# Side-chain requirements of a minibinder against a Bacteroidota sigma-70 factor

A phenylalanine ringed by the binder's hydrophobic side chains was the most distinctive residue of this site on an RNA polymerase sigma-70 factor from Bacteroidota. All structures were predicted, and all binding outcomes were computed from them rather than measured.

Target sequence: MVIPIHDCMLVQQLSQGDKKAFEVIYRKYWRPLLDTAWKRLKDRQNAEDLVQGVFISLWQKREQLQINNLEAYLRTAVRYKVLNHILRTKRTYEFFEPFYELFHEKDTPEAELIAKNIIELIQAYAATLPEKRREIFLLHIQSSLSTKEIAKTLGISPKTVQNQLGISLRGLRTQITPVIVCLIASHF

Starting 66-residue minibinder: MSLSEILRKLESGEIIAAGTLFAAFFAFLLSKLEEEEREEIKREIEEFMDEDEKEVFDFFTRIFWQ

The predicted pose of the binder on its target:
């Protein structure tokens, strides 16, 4: 029942260069992280190398990281590195690679505020829509209904649903895109 | 999952903010790909998501993908 205090102390000691704290973190999390990586990679050596890379990165960046939840940070880092490994042969690899480290290294109060603001922006946007358009919009994004299912549910033509949904989604993208661009720009 | 539930989970720490930003950002980026490649990458990404992360990702795909 002292797990949160134990990890919190370990993270603080790690940021100060304490090699013993690093060894404790490694012993505590090595097996769970390896199991996560091995499940997808199906090659023990590649999974071990990948998890070792996570710990090397943790040590190298120890003074710069603001870690609120050590287990979540490490599991997220492993998932992103496994994902990067799987996608490295795709034509989009170079496009995604710089951003993988941004997201798993930025579990900070600032990142939390940005994520919250995006969700609140969507809520505020939905509230500005005329009642019929809002109803169509919410059925699509929250209930996962297709255009045909929405039309059936509301007793209106699929063409009307397509038009109203298109207007609402274009309007939302216009409001969200600057936030996403700012997120990217604040990283670079 | 509703917008209010996503917000509540972010505030309680049940959903990690980094994962939410990942979901929004990657849904946006994938919207720029041809549909076949986008669906291939989506299948790969979904294997690494827990239930909440997948719902947040799907939420943003409905915004960015038509």
């Amino acid at each position: 029942m002292v797990i949160p205090i134990h990890d919190c102390m370990l993270v603080q000691q790690l940021s100060q260069g304490d090699k013993k704290a690093f060894e404790v973190i490694y012993r505590k999390y090595w097996r769970p992280l390896l199991d996560t990586a091995w499940k997808r990679l199906k090659d023990r050596q590649n999974a071990e190398d990948l998890v070792q890379g996570v710990f090397i990165s943790l040590w190298q960046k120890r003074e710069q990281l603001q870690i609120n939840n050590l287990e979540a940070y490490l599991r997220t880092a492993v998932r992103y590195k496994v994902l990067n490994h799987i996608l490295r042969t795709k034509r989009t690899y170079e496009f995604f690679e710089p951003f993988y480290e941004l997201f798993h290294e930025k579990d900070t109060p600032e990142a939390e505020l940005i994520a919250k603001n995006i969700i609140e922006l969507i809520q505020a946007y939905a509230a500005t829509l005329p009642e019929k358009r809002r109803e169509i919009f919410l059925l699509h994004i929250q209930s996962s209904l297709s255009t045909k299912e929405i039309a059936k549910t509301l007793g209106i033509s699929p063409k009307t649903v397509q038009n109203q949904l298109g207007i609402s989604l274009r309007g939302l993208r216009t409001q969200i895109t600057p936030v996403i661009v700012c997120l990217i720009a604040s990283h670079f | 999952m509703s917008l209010s539930e996503i917000l509540r989970k972010l505030e309680s720490g049940e959903i990690i903010a980094a994962g939410t930003l990942f979901a929004a950002f990657f849904a946006f980026l994938l919207s720029k790909l041809e549909e076949e490649e986008r669906e291939e990458i989506k299948r790969e990404i979904e294997e690494f998501m827990d239930e909440d992360e997948k719902e947040v990702f799907d939420f943003f795909t409905r915004i960015f993908w038509q």

That phenylalanine, target F103, lay against helix 2 of the four-helix binder. Each round's variant was made from the running best, initially the starting design, and ranked against it.

## Round 1: E53→Q/F59→D

The edits E53→Q/F59→D were predicted to impair binding and were not kept. In binder helix 4, E53 had formed a salt bridge with target R79, while F59 had rested on target I122 and I141. The variant could not be placed reliably. Neutralising the glutamate or bringing a carboxylate to the isoleucines could each have been responsible.

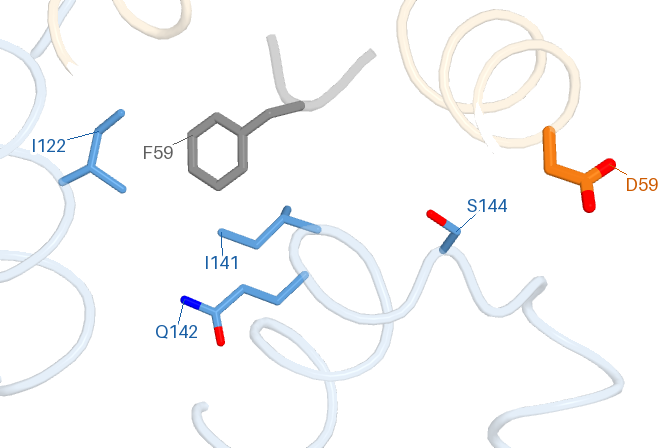
F59→D near target I122 and I141, with the variant laid onto the earlier pose, the old side chain gray, the new one orange and target residues blue. In every panel, a dashed line is a polar contact in that particular model; only those that persist from model to model count as bonds in the text.

## Round 2: I6→V/E37→R

With I6→V/E37→R the design ranked lower, so the start remained the running best. Binder I6, in helix 1, had touched target I119, and binder E37, in helix 3, had met target T92. No dependable pose emerged, leaving it unclear whether the shorter side chain or the reversed charge mattered more.

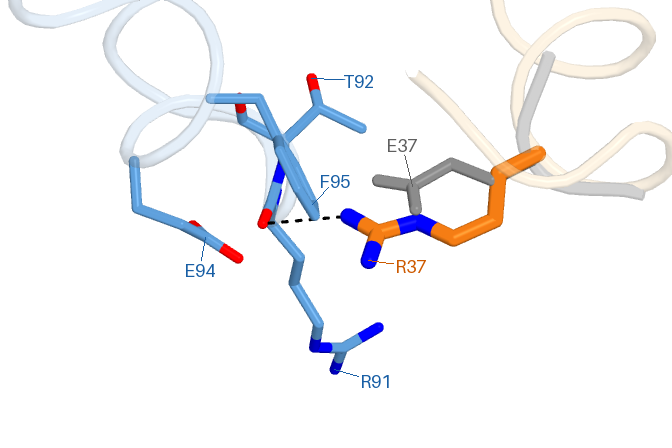
E37→R beside target R91, T92, E94 and F95.

## Round 3: F26→A/E44→L

The modelled interface improved greatly with F26→A/E44→L, which became the running best. In binder helix 2, F26 had lain against target F96 and F103, whereas alanine only grazed F96. In helix 3, both glutamate and leucine made marginal contact with target I86, the leucine also brushing target R40.

These local contacts explained little. Further away, the backbone of binder M1 and L3 gained hydrogen bonds to target Q142, and binder L7 reached target I119. The binder may have settled differently, although neither edit could be credited alone.

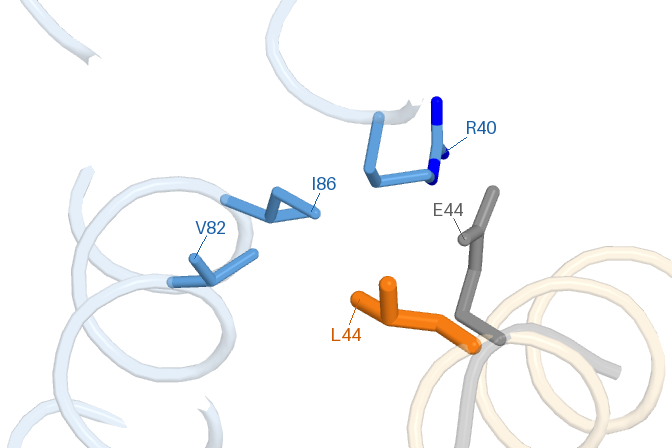
E44→L near target R40, V82 and I86, with the old binder laid onto the new pose.

## Round 4: L21→R

L21→R was predicted to impair binding severely and was discarded. From binder helix 2, the leucine had nestled among target L102, A111, I114 and A115. The arginine variant had no trustworthy pose, probably because this nonpolar pocket could not compensate for burying a charge.

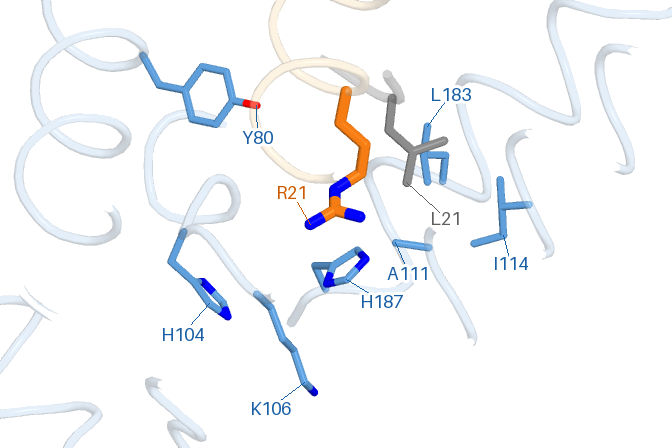
L21→R with target residues including A111, I114 and L183.

## Round 5: E11→R/A18→G

E11→R/A18→G left the ranking essentially unchanged and was not carried forward. Binder E11, in helix 1, had formed a salt bridge with target K116. Arginine paired with target E120 instead, but sat close to the like charge of K116. In helix 2, glycine replaced alanine's faint contacts with a backbone hydrogen bond to target K106. Gains and penalties may have cancelled.

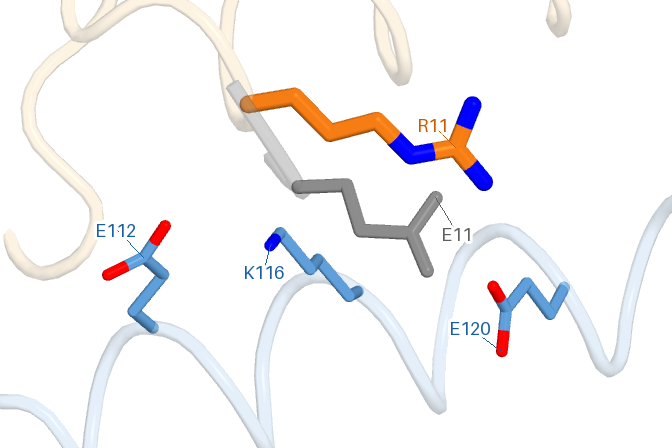
E11→R among target E112, K116 and E120.

## Round 6: L3→P

The L3→P variant ranked higher and became the running best. At the start of binder helix 1, leucine had contacted target I119, I122 and Q123, with a backbone hydrogen bond to target Q142. Proline simply leaned on Q123 and Q142, while binder I41 and L44 gained packing against target F96 and I86, respectively. Proline is often tolerated in a helix's first turn, and the benefit may have come from those distant adjustments.

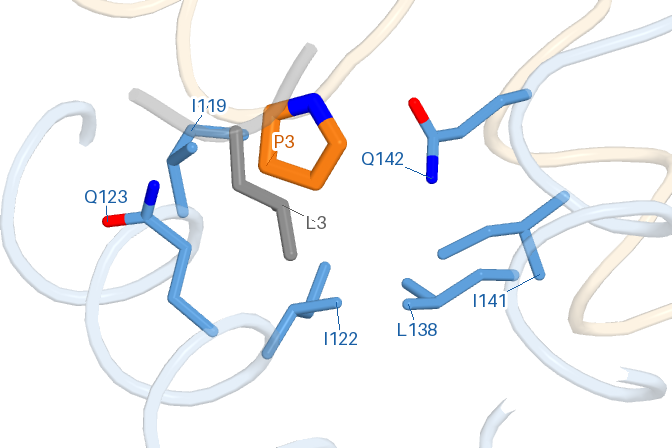
L3→P beside target I119, I122, Q123 and Q142.

## Round 7: I6→R/F25→K

Under I6→R/F25→K the modelled interface deteriorated sharply, and both edits were dropped. Binder position 6 lost target I119 and found no stable partner. In helix 2, F25 had engaged target F99, I180 and L183. Lysine lay along target L102, L183 and I184 and formed a salt bridge with target E105, which apparently could not repay the cost of putting charges at these hydrophobic positions.

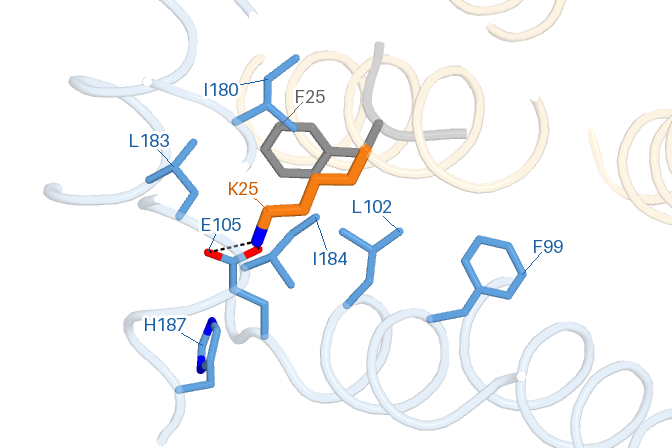
F25→K with target F99, L102, E105, I180, L183 and I184.

## Round 8: A17→V/E53→R

A17→V/E53→R ranked far lower, leaving the running best in place. Binder A17, in helix 2, had fitted against target A111 and E112, and binder E53 had paired with target R79. The variant's placement was uncertain. Branched valine may have crowded a close contact, or arginine may have turned attraction to R79 into repulsion.

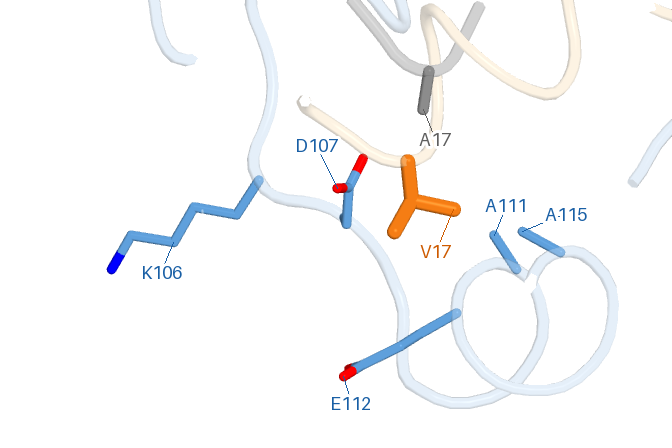
A17→V near target D107, A111, E112 and A115.

## Round 9: A17→M/F48→Q

A large impairment of binding was predicted for A17→M/F48→Q, which was set aside. Methionine retained target E112 but lost A111. In binder helix 3, F48 had spanned target R40, R79, V82, L83 and I86. Glutamine preserved the backbone hydrogen bond to R79 but packed only against R40 and L83. Binder L10 and T20 also lost target A115. Both extra bulk at position 17 and loss of the aromatic ring were plausible causes.

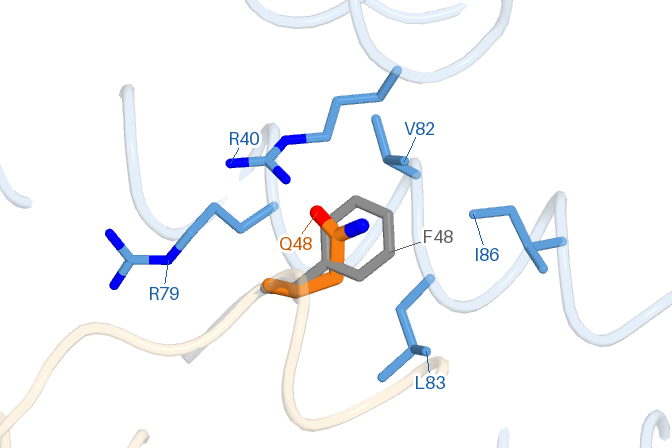
F48→Q against target R40, R79, V82, L83 and I86.

## Round 10: P3→L/I16→R

P3→L/I16→R was predicted to improve binding and became the running best. The restored leucine regained its earlier contacts. In the loop before binder helix 2, I16 had touched target K106. Arginine instead formed a salt bridge with target D107 and hydrogen bonds to the backbone of target L102, F103 and E105. Binder A17 also engaged D107.

This design differed from the lower-ranked round 3 design only by R16, which isolated that edit's benefit. Its guanidinium group probably suited the nearby carbonyls and carboxylate.

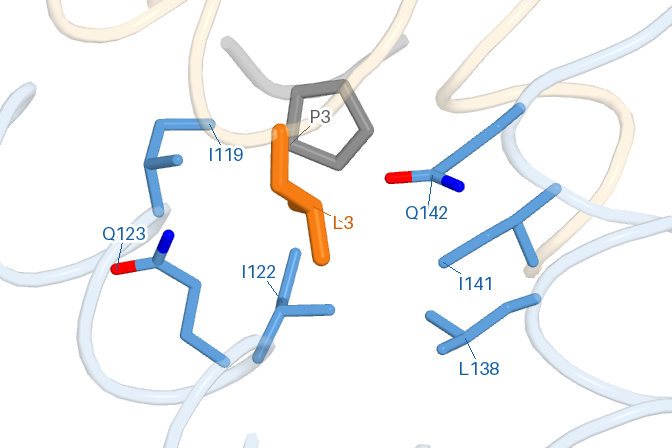
P3→L beside target I119, I122, Q123 and Q142.

## Round 11: A26→I

A26→I made no appreciable difference to the ranking, so alanine stayed. Both side chains reached from binder helix 2 to target F96, while binder F48 lost target L83 in the variant. The larger residue found no new partner, suggesting that extra bulk had little to offer here.

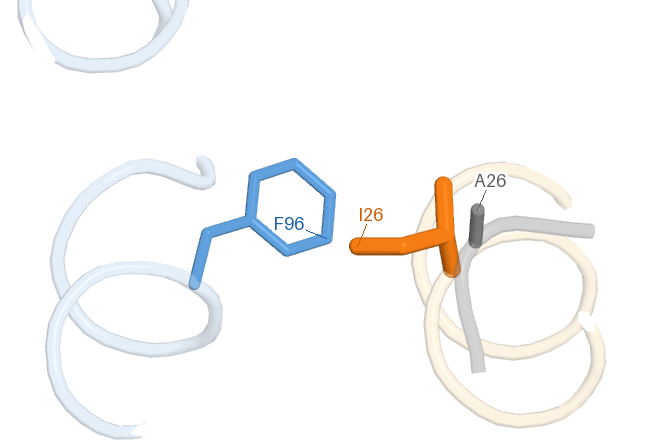
A26→I next to target F96.

## Round 12: M1→P/I63→F

The modelled interface deteriorated markedly with M1→P/I63→F, and neither edit was retained. Proline at the binder's N-terminus lost the backbone hydrogen bond to target Q142. In helix 4, phenylalanine kept target L172 and added I122 and I180, but gave up the backbone hydrogen bond to target R173. Binder R62 also lost its hydrogen bonds to target H140. The added hydrophobic contact seemingly did not offset these polar losses.

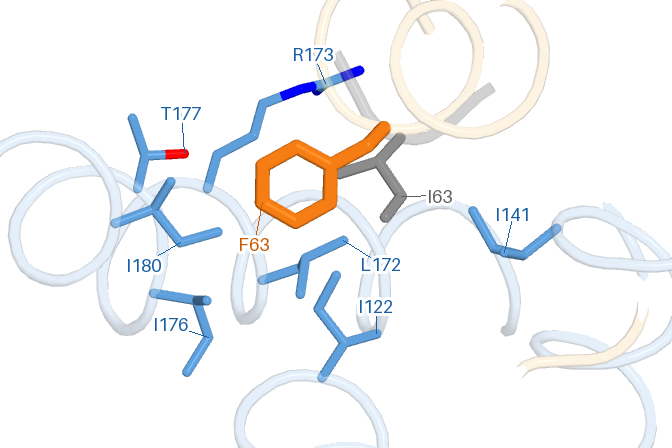
I63→F among target I122, L172, R173 and I180.

## Round 13: F28→M/I41→N

F28→M/I41→N ranked about level with the running best and was not adopted. In binder helix 2, methionine kept target T177 and I180 but lost V181 and I184. In helix 3, asparagine touched target I86, where isoleucine had met L87 and K90. New packing of binder F25 on target F96 and binder L44 on target R40 may have compensated.

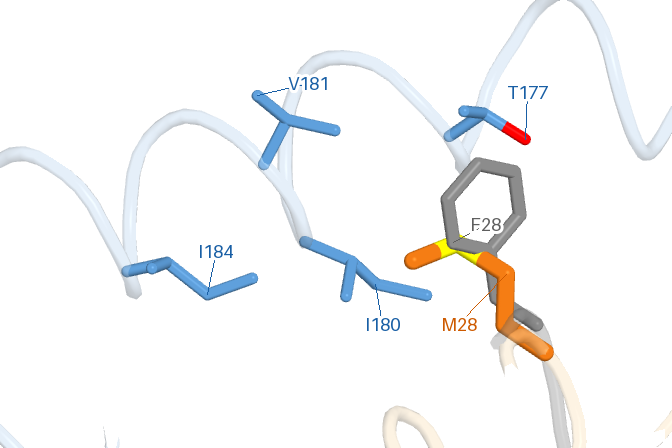
F28→M facing target T177, I180, V181 and I184.

## Round 14: F59→Q

On its own, F59→Q was predicted to impair binding heavily and was not kept. It removed the binder ring that had covered target I122 and I141, and no convincing pose remained. As with aspartate in round 1, a polar side chain seemed ill suited to this patch, even without a charge.

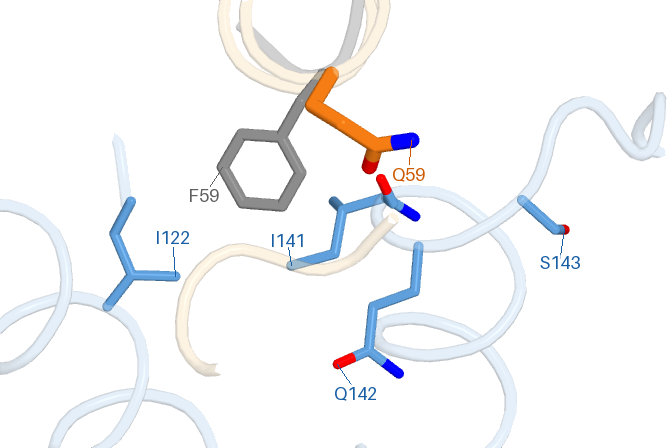
F59→Q near target I122, I141 and Q142, with the variant laid onto the earlier pose.

## Round 15: L3→T/F25→I

With L3→T/F25→I the modelled interface improved, and both edits were kept. Threonine preserved leucine's contacts with target I119, I122, Q123 and Q142, while its hydroxyl added hydrogen bonds to both glutamines. In binder helix 2, isoleucine retained target F99, L183 and I184, losing I180. Binder S4, L21 and L30 gained contacts with target Q123, L183 and F96, respectively. Either the hydrogen bonds or the hydrophobic repacking could have accounted for the gain.

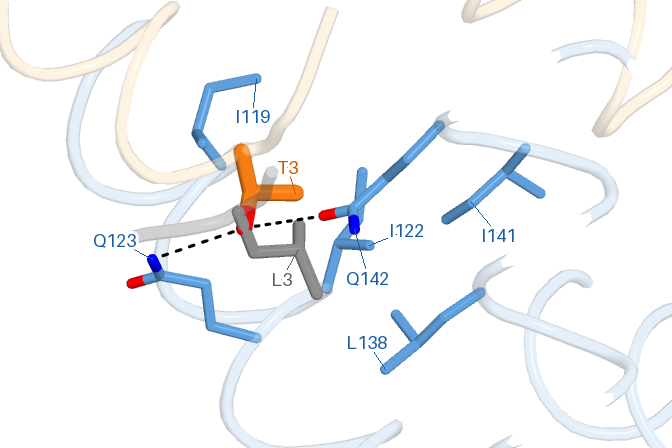
L3→T beside target I119, I122, Q123 and Q142.

## The overall best design and the target's preferences

The round 15 design ranked highest, far above the start, and carried L3→T/I16→R/F25→I/F26→A/E44→L.

Final sequence: MSTSEILRKLESGEIRAAGTLFAAIAAFLLSKLEEEEREEIKRLIEEFMDEDEKEVFDFFTRIFWQ

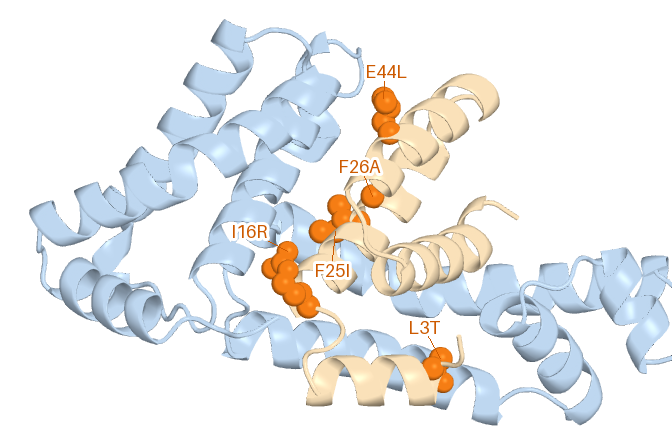
The final complex, with the target pale blue, the binder pale orange and side chains that differ from the start as orange spheres.

The predictions favored hydrophobic anchors, most clearly binder L21 against target A111, I114 and A115, and binder F59 against target I122 and I141. Paired edits suggested, less directly, keeping binder I6, F48 and I63, a small residue at 17 and a nonpolar one at 25. Alanine sufficed at binder position 26, and positions 28 and 41 tolerated joint replacement.

Around those anchors, the models preferred polar groups with matching partners: binder R16 by the target backbone at F103 and, alongside I25, binder T3 by target Q123 and Q142. They argued against charged or amide side chains at the hydrophobic anchors and, more tentatively, against removing the negative charge at binder position 53 or sacrificing hydrogen bonds to target H140, Q142 and R173 for extra packing.